# Supplementary Note: Sequential Substitutions in an Antibody Fv Directed at a Bacterial Acylphosphatase

The target is a bacterial acylphosphatase, shown here as a sequence that may be one domain of the protein.

Target sequence: MKRVRLLISGKVQGVWYRQSTLNKAREVGVTGTVKNLDDGRVEAEIQGSEAQVQSMINWCHTGPEHARVDHIDVEDLHLAHNETSFLIMR

Starting binder, an antibody Fv with heavy chain (HC) and light chain (LC), each numbered sequentially from its first residue: VH: EVKLVESGGGLVQPGGSLTLSCATSGFTFSYYDMYWVRQTPEKRLEWVAYIKAVINKIYYSDAVKGRFTISRDNAKNTLFLQMSRLKSEDTAVYYCARREFHGGLYWGQGTSVTVSS VL: DVVMTQTPLSLPVSLGDQASISCRSSQSIDPSDPKVSLHWYLQKPGQSPKLLIYKVSNRFSGVPDRFSGSGSGTDFTLKISRVEAEDLGVYFCSQSTIFGPYTFGGGTKLEIK

This is the structural model for those sequences.
Amino acid sequence: MKRVRLLISGKVQGVWYRQSTLNKAREVGVTGTVKNLDDGRVEAEIQGSEAQVQSMINWCHTGPEHARVDHIDVEDLHLAHNETSFLIMR
Amino acid sequence: EVKLVESGGGLVQPGGSLTLSCATSGFTFSYYDMYWVRQTPEKRLEWVAYIKAVINKIYYSDAVKGRFTISRDNAKNTLFLQMSRLKSEDTAVYYCARREFHGGLYWGQGTSVTVSS
Amino acid sequence: DVVMTQTPLSLPVSLGDQASISCRSSQSIDPSDPKVSLHWYLQKPGQSPKLLIYKVSNRFSGVPDRFSGSGSGTDFTLKISRVEAEDLGVYFCSQSTIFGPYTFGGGTKLEIK
Repeated sequence: MKRVRLLISGKVQGVWYRQSTLNKAREVGVTGTVKNLDDGRVEAEIQGSEAQVQSMINWCHTGPEHARVDHIDVEDLHLAHNETSFLIMR
Repeated sequence: EVKLVESGGGLVQPGGSLTLSCATSGFTFSYYDMYWVRQTPEKRLEWVAYIKAVINKIYYSDAVKGRFTISRDNAKNTLFLQMSRLKSEDTAVYYCARREFHGGLYWGQGTSVTVSS
Repeated sequence: DVVMTQTPLSLPVSLGDQASISCRSSQSIDPSDPKVSLHWYLQKPGQSPKLLIYKVSNRFSGVPDRFSGSGSGTDFTLKISRVEAEDLGVYFCSQSTIFGPYTFGGGTKLEIK
């Protein structure tokens, strides 16, 4: 089990990035959160197996059709206990 | 514990070649952009090359473009710098560095390269 | 290329003194811009550089609170409120971007008078 934080830079707000991430997270079977930041970035926290987390990171570099992902910072986090879903946060 | 351990440095003649390696442990190597940064005998710090975590986009400083090749092996958690046509100006301590989440660098211990006749 | 200019090049101090190191960038750096950042490193004798302050003013984990960073635009400052022996070494400022190279100041050697 692994948990990461992603900071996603580029044209990533107003392009369905958060909803697309949620849909992909449910498909892959990871838990966590995604939200827009005031500085124009998207922040995600993703928890799952190493393979699931890597799959999500790879997808986040592409994103939905109208997104342009310029850069992603990744940080290893401690596991969250009892997390059962993936949520869009405000 | 995060470790970055450089090796492969040494004394080489002008026009020669060396390959530097950076063995990494204590973190998920495939997640991080990786850098080579060098410190000259005058103690100036200069970036050399970097390779992004995903897509493997590669960038070189003008001083080394066309002579050096950066690469990574994610399966072996290793970063490489293949140096050719070495010049006296390339004499430096070469550091492997990991780009941190906030944009700072985490540095290895360095390996010394001396280009001298 | 962004040029980072540090002053002074050498800063002799007595233990317990306040110290101040200046870094000037050739291009403006907005601390709130996530695409561009300014950082400070300390290189102690015989060691590699270690991150001290990231994003202008944030102390890295384990860095004592006697270290503080500030600045905006082209002018940035690292202050040490009470210099201790473990603080001696060479301080570098650095600029990073998500698209570009790291550039470094020329260094400031903090040393005993």

The structures and binding outcomes below are all computed; none has been measured in the laboratory.

## LC I98->V

The first substitution is in CDR-L3 of the binder. In the parent sequence, LC I98 rests its aliphatic side chain against H71 of the target. Valine keeps the branched, hydrophobic character but is one carbon shorter.

What I98->V does, basically, is reduce predicted binding, and by a large margin. The parent sequence is retained. The model no longer settles on a dependable placement of the binder, so no new contact can be read for V98. A plausible inference is that the lost bulk matters at this position.

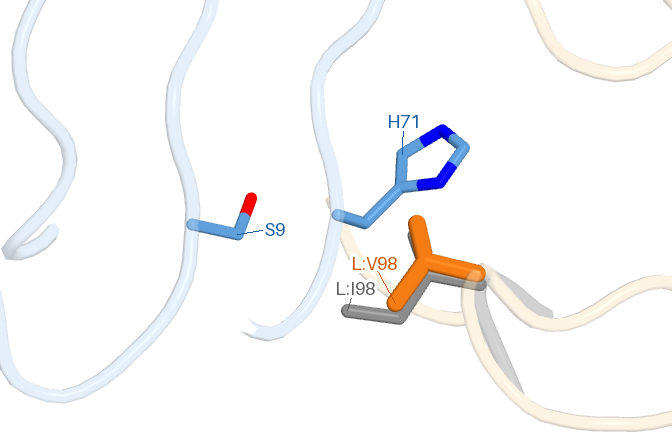
Close-up of LC I98->V, with the old side chain in gray, the new one in orange, and target residues S9 and H71 in blue. Each close-up shows one of several predicted models, with close polar atoms joined by dashes; the text goes by what most predictions agree on, which may be fewer bonds.

## HC F101->R

HC F101 lies in CDR-H3 and reaches a broad patch of the target, touching R5, L7, D73, V74 and E75. The substitution replaces its aromatic ring with a long, positively charged side chain, next to a surface that carries both acidic residues and an arginine.

Entry for the F101->R variant of this binder. Verdict: a severely impaired binder, as predicted. The parent sequence stands. The predicted complex loses its definition, and R101 has no reliable contacts to report. Arginine could in principle pair with D73 or E75, but that possibility does not appear to make up for the missing ring, perhaps because R5 and the hydrophobic L7 and V74 suit a charged group poorly.

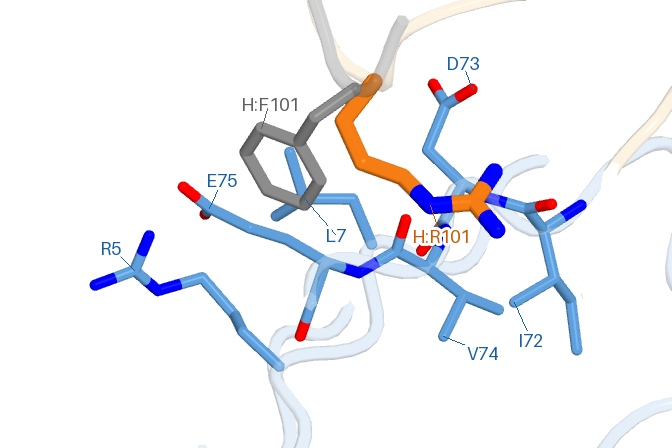
Close-up of HC F101->R, the variant laid onto the parent pose, with target residues R5, L7, I72, D73, V74 and E75.

## HC F27->K

HC F27 sits at the start of CDR-H1, at the edge of the interface, where it makes only marginal contact with D76 of the target. Lysine brings a positive charge towards an acidic neighbourhood.

If F27->K is tested, it should come out behind the running best, by a clear margin according to the model. The parent sequence does not change. No trustworthy pose is obtained, so any pairing of K27 with D76 remains unseen. Since F27 touches so little of the target, its aromatic ring may matter more for supporting the loop than for direct contact, though the contacts cannot confirm this.

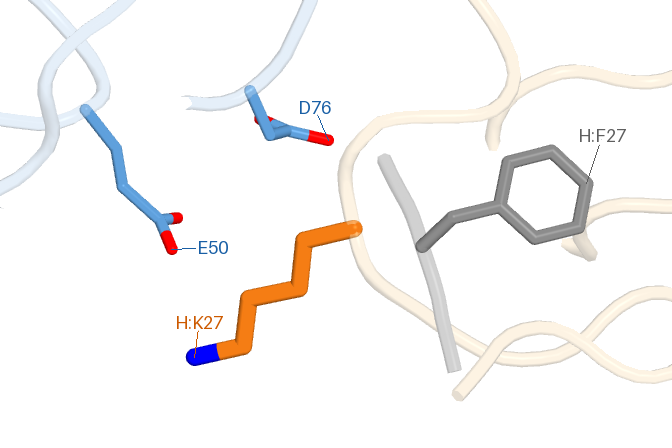
Close-up of HC F27->K, the variant laid onto the parent pose, with target residues E50 and D76.

## LC K35->S

LC K35 is in CDR-L1 and has no lasting contact with the target. Serine removes its positive charge and most of its length.

Under K35->S, the predicted affinity of this binder moves upward by a clear step. The substitution is carried forward, and the parent sequence now contains LC S35. The new serine does not touch the target either. The visible changes are on the other chain: HC V54 gains contact with I57, while HC Y32 gives up a hydrogen bond to D76. This mixed exchange does not explain the gain.

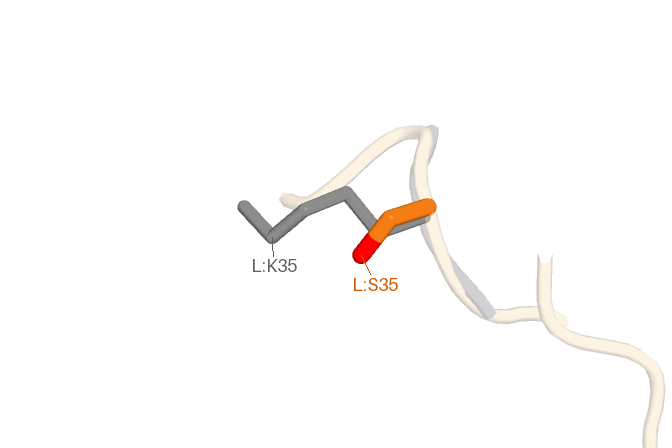
Close-up of LC K35->S, with the old side chain in gray and the new one in orange; no target residue is near enough to be drawn.

## LC F99->W

LC F99, in CDR-L3, lays its ring against D70 of the target. Tryptophan is also aromatic, but larger.

As long as F99->W is included, the binder is expected to underperform the running best by a clear margin. The parent sequence keeps F99. In the model, W99 has no stable contact with the target. Around it, HC T28 loses a hydrogen bond to D76, HC Y31 shifts from D76 to Q54, and HC V54 leaves I57, while HC S30 and HC Y32 form hydrogen bonds to Q54 and D76. The larger ring probably fits poorly beside D70, and the new polar contacts do not seem to compensate.

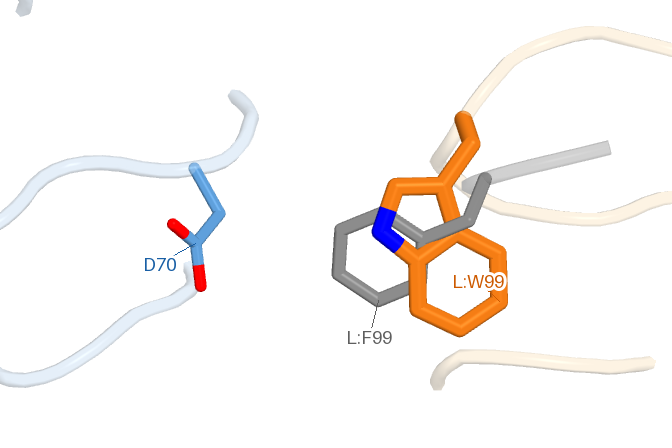
Close-up of LC F99->W beside target residue D70.

## HC F101->N

This step returns to HC F101 and its contacts with R5, L7, D73, V74 and E75. Asparagine is small, polar and uncharged.

What F101->N does, basically, is sharply reduce predicted binding. The parent sequence is unchanged. The binder again has no well-defined placement. Here no added charge can be blamed, so the likelier cause is the loss of the large hydrophobic ring.

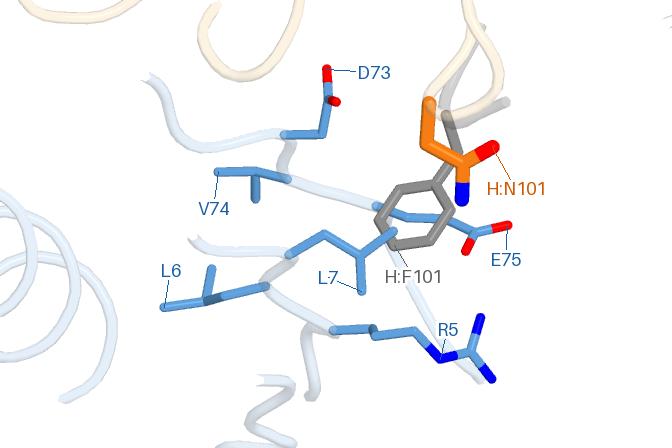
Close-up of HC F101->N, the variant laid onto the parent pose, with target residues R5, L6, L7, D73, V74 and E75.

## HC K52->Y

HC K52, in CDR-H2, forms a hydrogen bond to H71 of the target. Tyrosine can also form hydrogen bonds, but it exchanges a flexible, positively charged chain for a rigid aromatic one.

Entry for the K52->Y variant of this binder. Verdict: a strongly impaired binder, in the model's estimate. K52 stays in the parent sequence. The predicted pose is too uncertain to show whether Y52 reaches H71. The result suggests that a hydroxyl group is no ready substitute for lysine's flexible, charged end here.

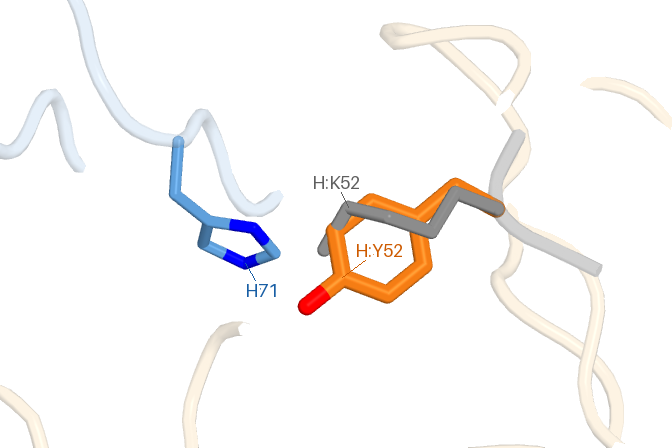
Close-up of HC K52->Y, the variant laid onto the parent pose, with target residue H71.

## LC V36->T

LC V36 is the neighbour of S35 in CDR-L1 and, like it, has no steady contact with the target. Threonine has nearly the same size and shape as valine but adds a hydroxyl group.

If V36->T is tested, it should come out well ahead of the running best, as modelled. The substitution is carried forward, so the parent sequence now contains both LC S35 and LC T36. T36 itself does not reach the target. Elsewhere, HC R99 gains a hydrogen bond to H71, and HC V54 loses its contact with I57. The new bond may contribute, but the contacts do not show how a change in CDR-L1 would produce it.

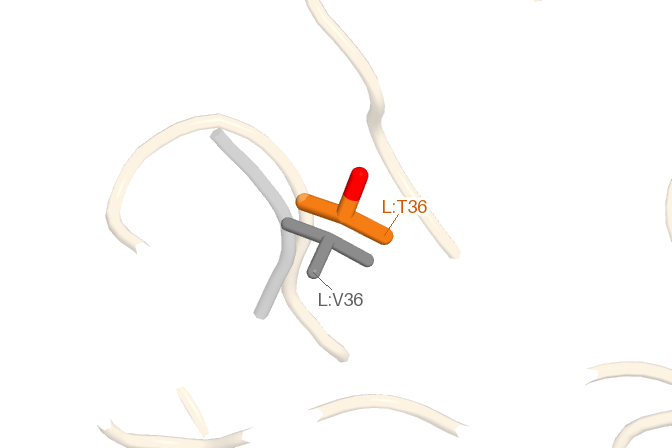
Close-up of LC V36->T, with the old side chain in gray and the new one in orange; no target residue is near enough to be drawn.

## LC F99->W in the updated parent sequence

The same CDR-L3 substitution is now made alongside LC S35 and LC T36. F99 still rests against D70.

Under F99->W, the predicted affinity of this binder moves downward, this time by a large margin. The parent sequence retains F99. Unlike before, W99 does keep contact with D70, but HC R99 loses its hydrogen bond to H71. Touching D70 is therefore not sufficient; the extra size of tryptophan may disturb the arrangement nearby.

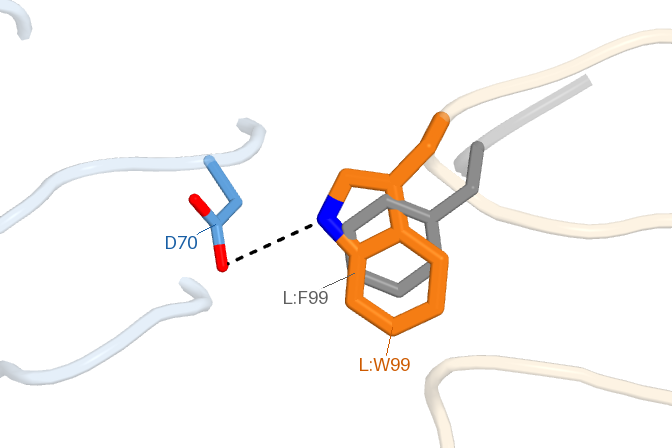
Close-up of LC F99->W in the updated parent sequence, beside target residue D70.

## HC H102->G

HC H102 follows F101 in CDR-H3 and makes no steady contact with the target. Glycine removes the side chain altogether.

As long as H102->G is included, the binder is predicted to outbind the running best by a clear margin. It is carried forward, and the parent sequence now contains HC G102 as well as the two LC substitutions. The backbone of G102 forms a hydrogen bond to D73. In CDR-H1, T28 exchanges a hydrogen bond to D76 for contact and a hydrogen bond with E50, S30 bonds to Q54, and Y31 leaves D76. LC P34 also loses contact with D39. A likely reason for the gain is that removing the imidazole lets the backbone approach D73.

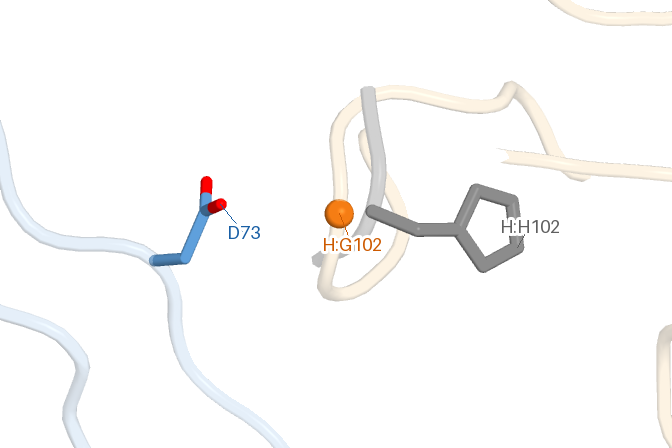
Close-up of HC H102->G beside target residue D73.

## HC F101->D

HC F101 still covers R5, L7, D73, V74 and E75 of the target. Aspartate is small and negatively charged.

What F101->D does, basically, is reduce predicted binding severely. F101 remains in the parent sequence. No dependable pose emerges. Besides losing the ring, the substitution places a negative charge near D73 and E75, where repulsion is likely.

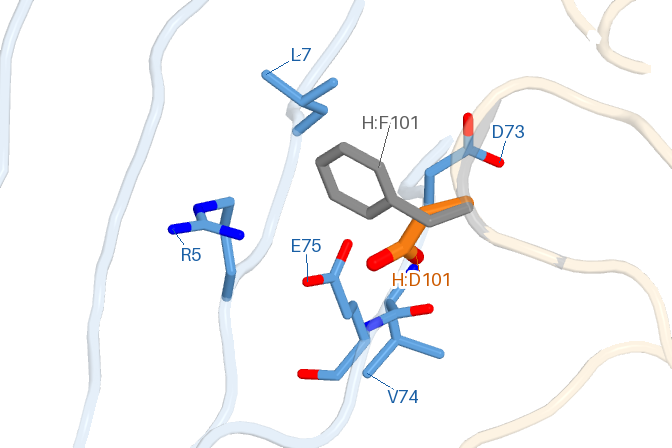
Close-up of HC F101->D, the variant laid onto the parent pose, with target residues R5, L7, D73, V74 and E75.

## LC I98->T

LC I98 continues to rest against H71. Threonine is branched like isoleucine, but smaller and more polar.

Entry for the I98->T variant of this binder. Verdict: a badly impaired binder, by prediction. The parent sequence keeps I98. T98 still touches H71 and also reaches D70, while HC T28 loses its hydrogen bond to E50. The local contacts therefore do not account for the size of the loss, although reduced hydrophobic bulk is a reasonable suspect.

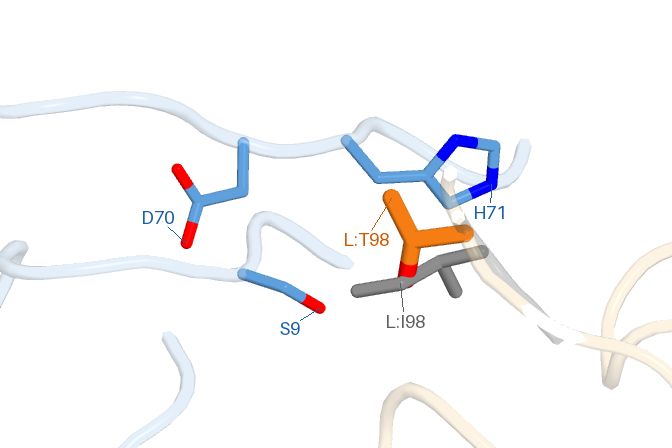
Close-up of LC I98->T, with target residues S9, D70 and H71.

## HC Y31->L

HC Y31, in CDR-H1, touches V4, V53, Q54 and I57 of the target, and its side chain forms a hydrogen bond to the backbone of E50. Leucine is hydrophobic but has neither the ring nor the hydroxyl group.

If Y31->L is tested, it should come out far behind the running best, the model suggests. Y31 is retained. L31 keeps only the contact with I57. HC Y32 also loses contact with V74, and the backbone bond from HC G102 to D73 disappears. Leucine appears too small and too nonpolar to do tyrosine's double work, though this step cannot separate the ring's share from the hydroxyl's.

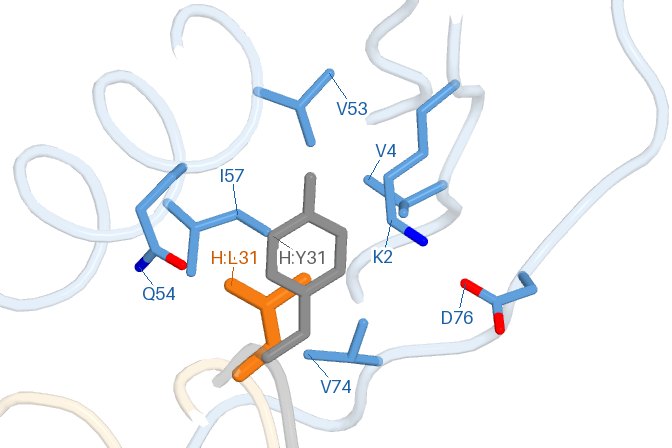
Close-up of HC Y31->L, with target residues K2, V4, V53, Q54, I57, V74 and D76.

## HC F101->S

At the same CDR-H3 position, serine offers a small hydroxyl group in place of the ring that meets R5, L7, D73, V74 and E75.

Under F101->S, the computed affinity of this binder moves steeply downward. The parent sequence is kept. The pose can be read this time: S101 makes only faint contact with L7, D73 and E75. HC T28 loses its bond to E50 and HC Y32 its bond to the backbone of D76, while LC P34 regains D39. The simplest inference is that serine is too small to cover the patch.

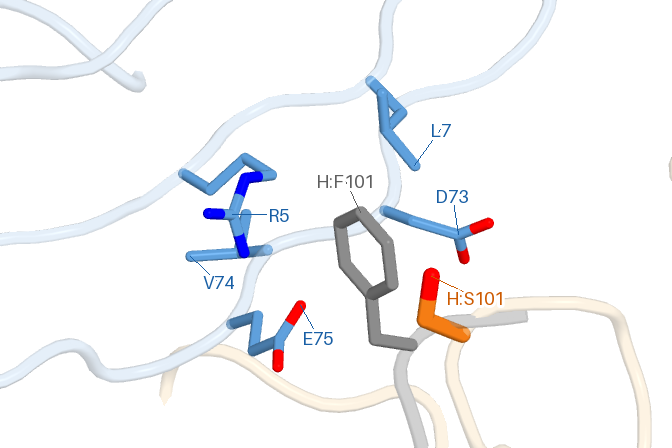
Close-up of HC F101->S, with target residues R5, L7, D73, V74 and E75.

## HC F101->W

Tryptophan, the next residue placed at HC 101, keeps an aromatic, hydrophobic side chain and enlarges it. The phenylalanine it replaces has the same five target contacts as before.

As long as F101->W is included, the binder is predicted to track the running best closely. It is not carried forward, and F101 remains. W101 preserves every contact of the phenylalanine and adds L6. The patch seems to accept a larger aromatic ring without rewarding the extra size.

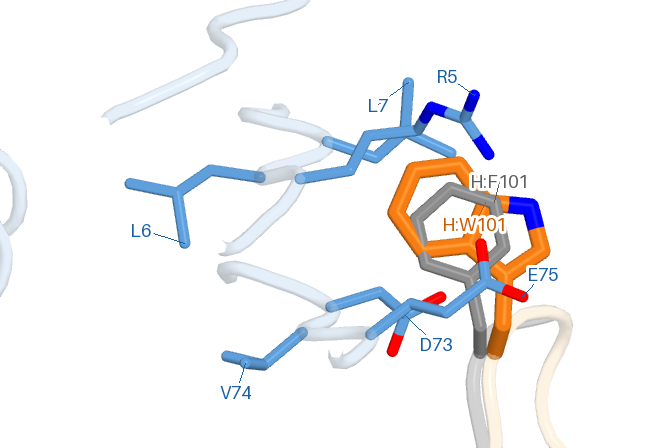
Close-up of HC F101->W, with target residues R5, L6, L7, D73, V74 and E75.

## LC I98->H

LC I98, in contact with H71, is now replaced by histidine, which is aromatic and more polar.

What I98->H does, basically, is reduce predicted binding by a large margin. The parent sequence keeps I98. H98 still rests against H71, and HC T28 again loses its hydrogen bond to E50. Contact with H71 alone does not secure a good prediction; an aliphatic side chain may simply suit this spot better than a polar ring.

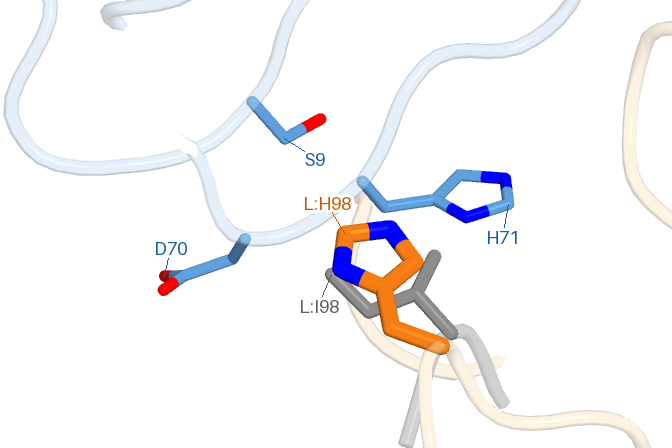
Close-up of LC I98->H, with target residues S9, D70 and H71.

## HC A53->I

HC A53, in CDR-H2, only grazes H61 of the target. Isoleucine adds considerable hydrophobic bulk.

Entry for the A53->I variant of this binder. Verdict: an impaired binder, by a clear predicted margin. A53 stays. I53 does gain contact with I57 and H61, but its neighbours pay for it: HC V54 leaves N58 and HC I55 leaves H61. The added bulk probably displaces side chains that already fit.

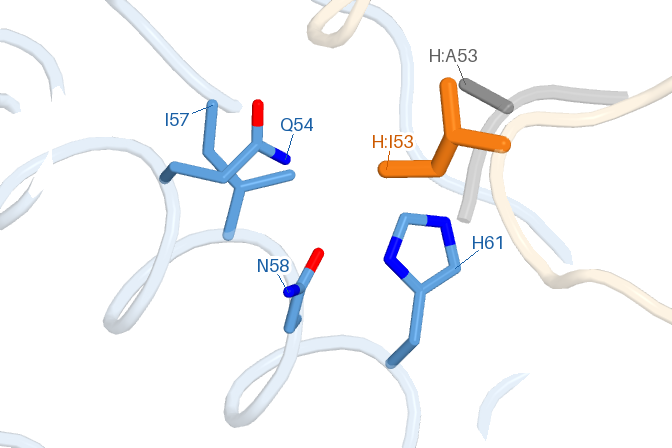
Close-up of HC A53->I, with target residues Q54, I57, N58 and H61.

## Final design

The best design combines LC K35->S, LC V36->T and HC H102->G, and is predicted to bind far better than the starting binder.

Final binder: VH: EVKLVESGGGLVQPGGSLTLSCATSGFTFSYYDMYWVRQTPEKRLEWVAYIKAVINKIYYSDAVKGRFTISRDNAKNTLFLQMSRLKSEDTAVYYCARREFGGGLYWGQGTSVTVSS VL: DVVMTQTPLSLPVSLGDQASISCRSSQSIDPSDPSTSLHWYLQKPGQSPKLLIYKVSNRFSGVPDRFSGSGSGTDFTLKISRVEAEDLGVYFCSQSTIFGPYTFGGGTKLEIK

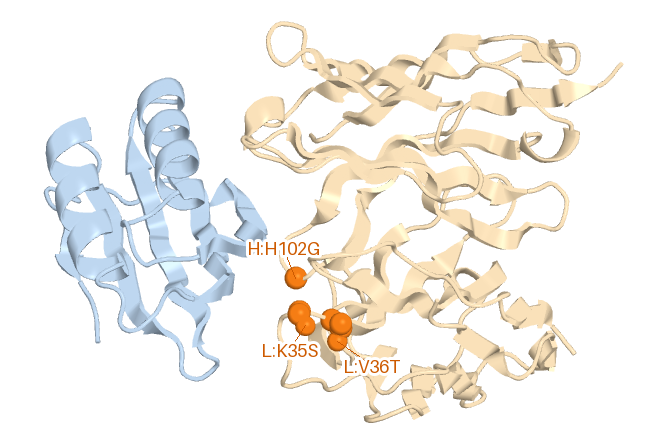
The whole final complex, with the target in pale blue, the binder in pale orange, and the side chains that differ from the start as orange spheres.

## What this target wants from a binder

The predictions favor a large aromatic residue at HC 101, over the patch formed by R5, L7, D73, V74 and E75. Phenylalanine and tryptophan are level there, while arginine, asparagine, aspartate and serine all fall far behind. At HC 31 they favor tyrosine, which combines broad contact with a hydrogen bond to the backbone of E50; leucine is the only alternative examined.

Around H71, the predictions favor lysine at HC 52 over tyrosine, and isoleucine at LC 98 over valine, threonine or histidine. Phenylalanine at LC 99, beside D70, is preferred to tryptophan in both backgrounds. HC R99 pairs with D73 and bonds to H71 in the final model, which suits an acidic target residue, but no replacement for it is examined.

Small residues also have their place. Glycine at HC 102 is favored over histidine and brings a backbone bond to D73, while alanine at HC 53 is favored over isoleucine, whose own new contacts come at its neighbours' expense. Serine at LC 35 and threonine at LC 36 are favored without touching the target, so their benefit remains unexplained. Phenylalanine at HC 27 is favored over lysine despite its slight contact.

What to avoid, on these predictions, is replacing the HC 101 ring with a small or charged side chain, trimming LC I98 or making it polar, and adding bulk where neighbouring residues already fit. LC K55 lies close to R41 of the target, a pairing of like charges that looks unfavorable but is not tested here.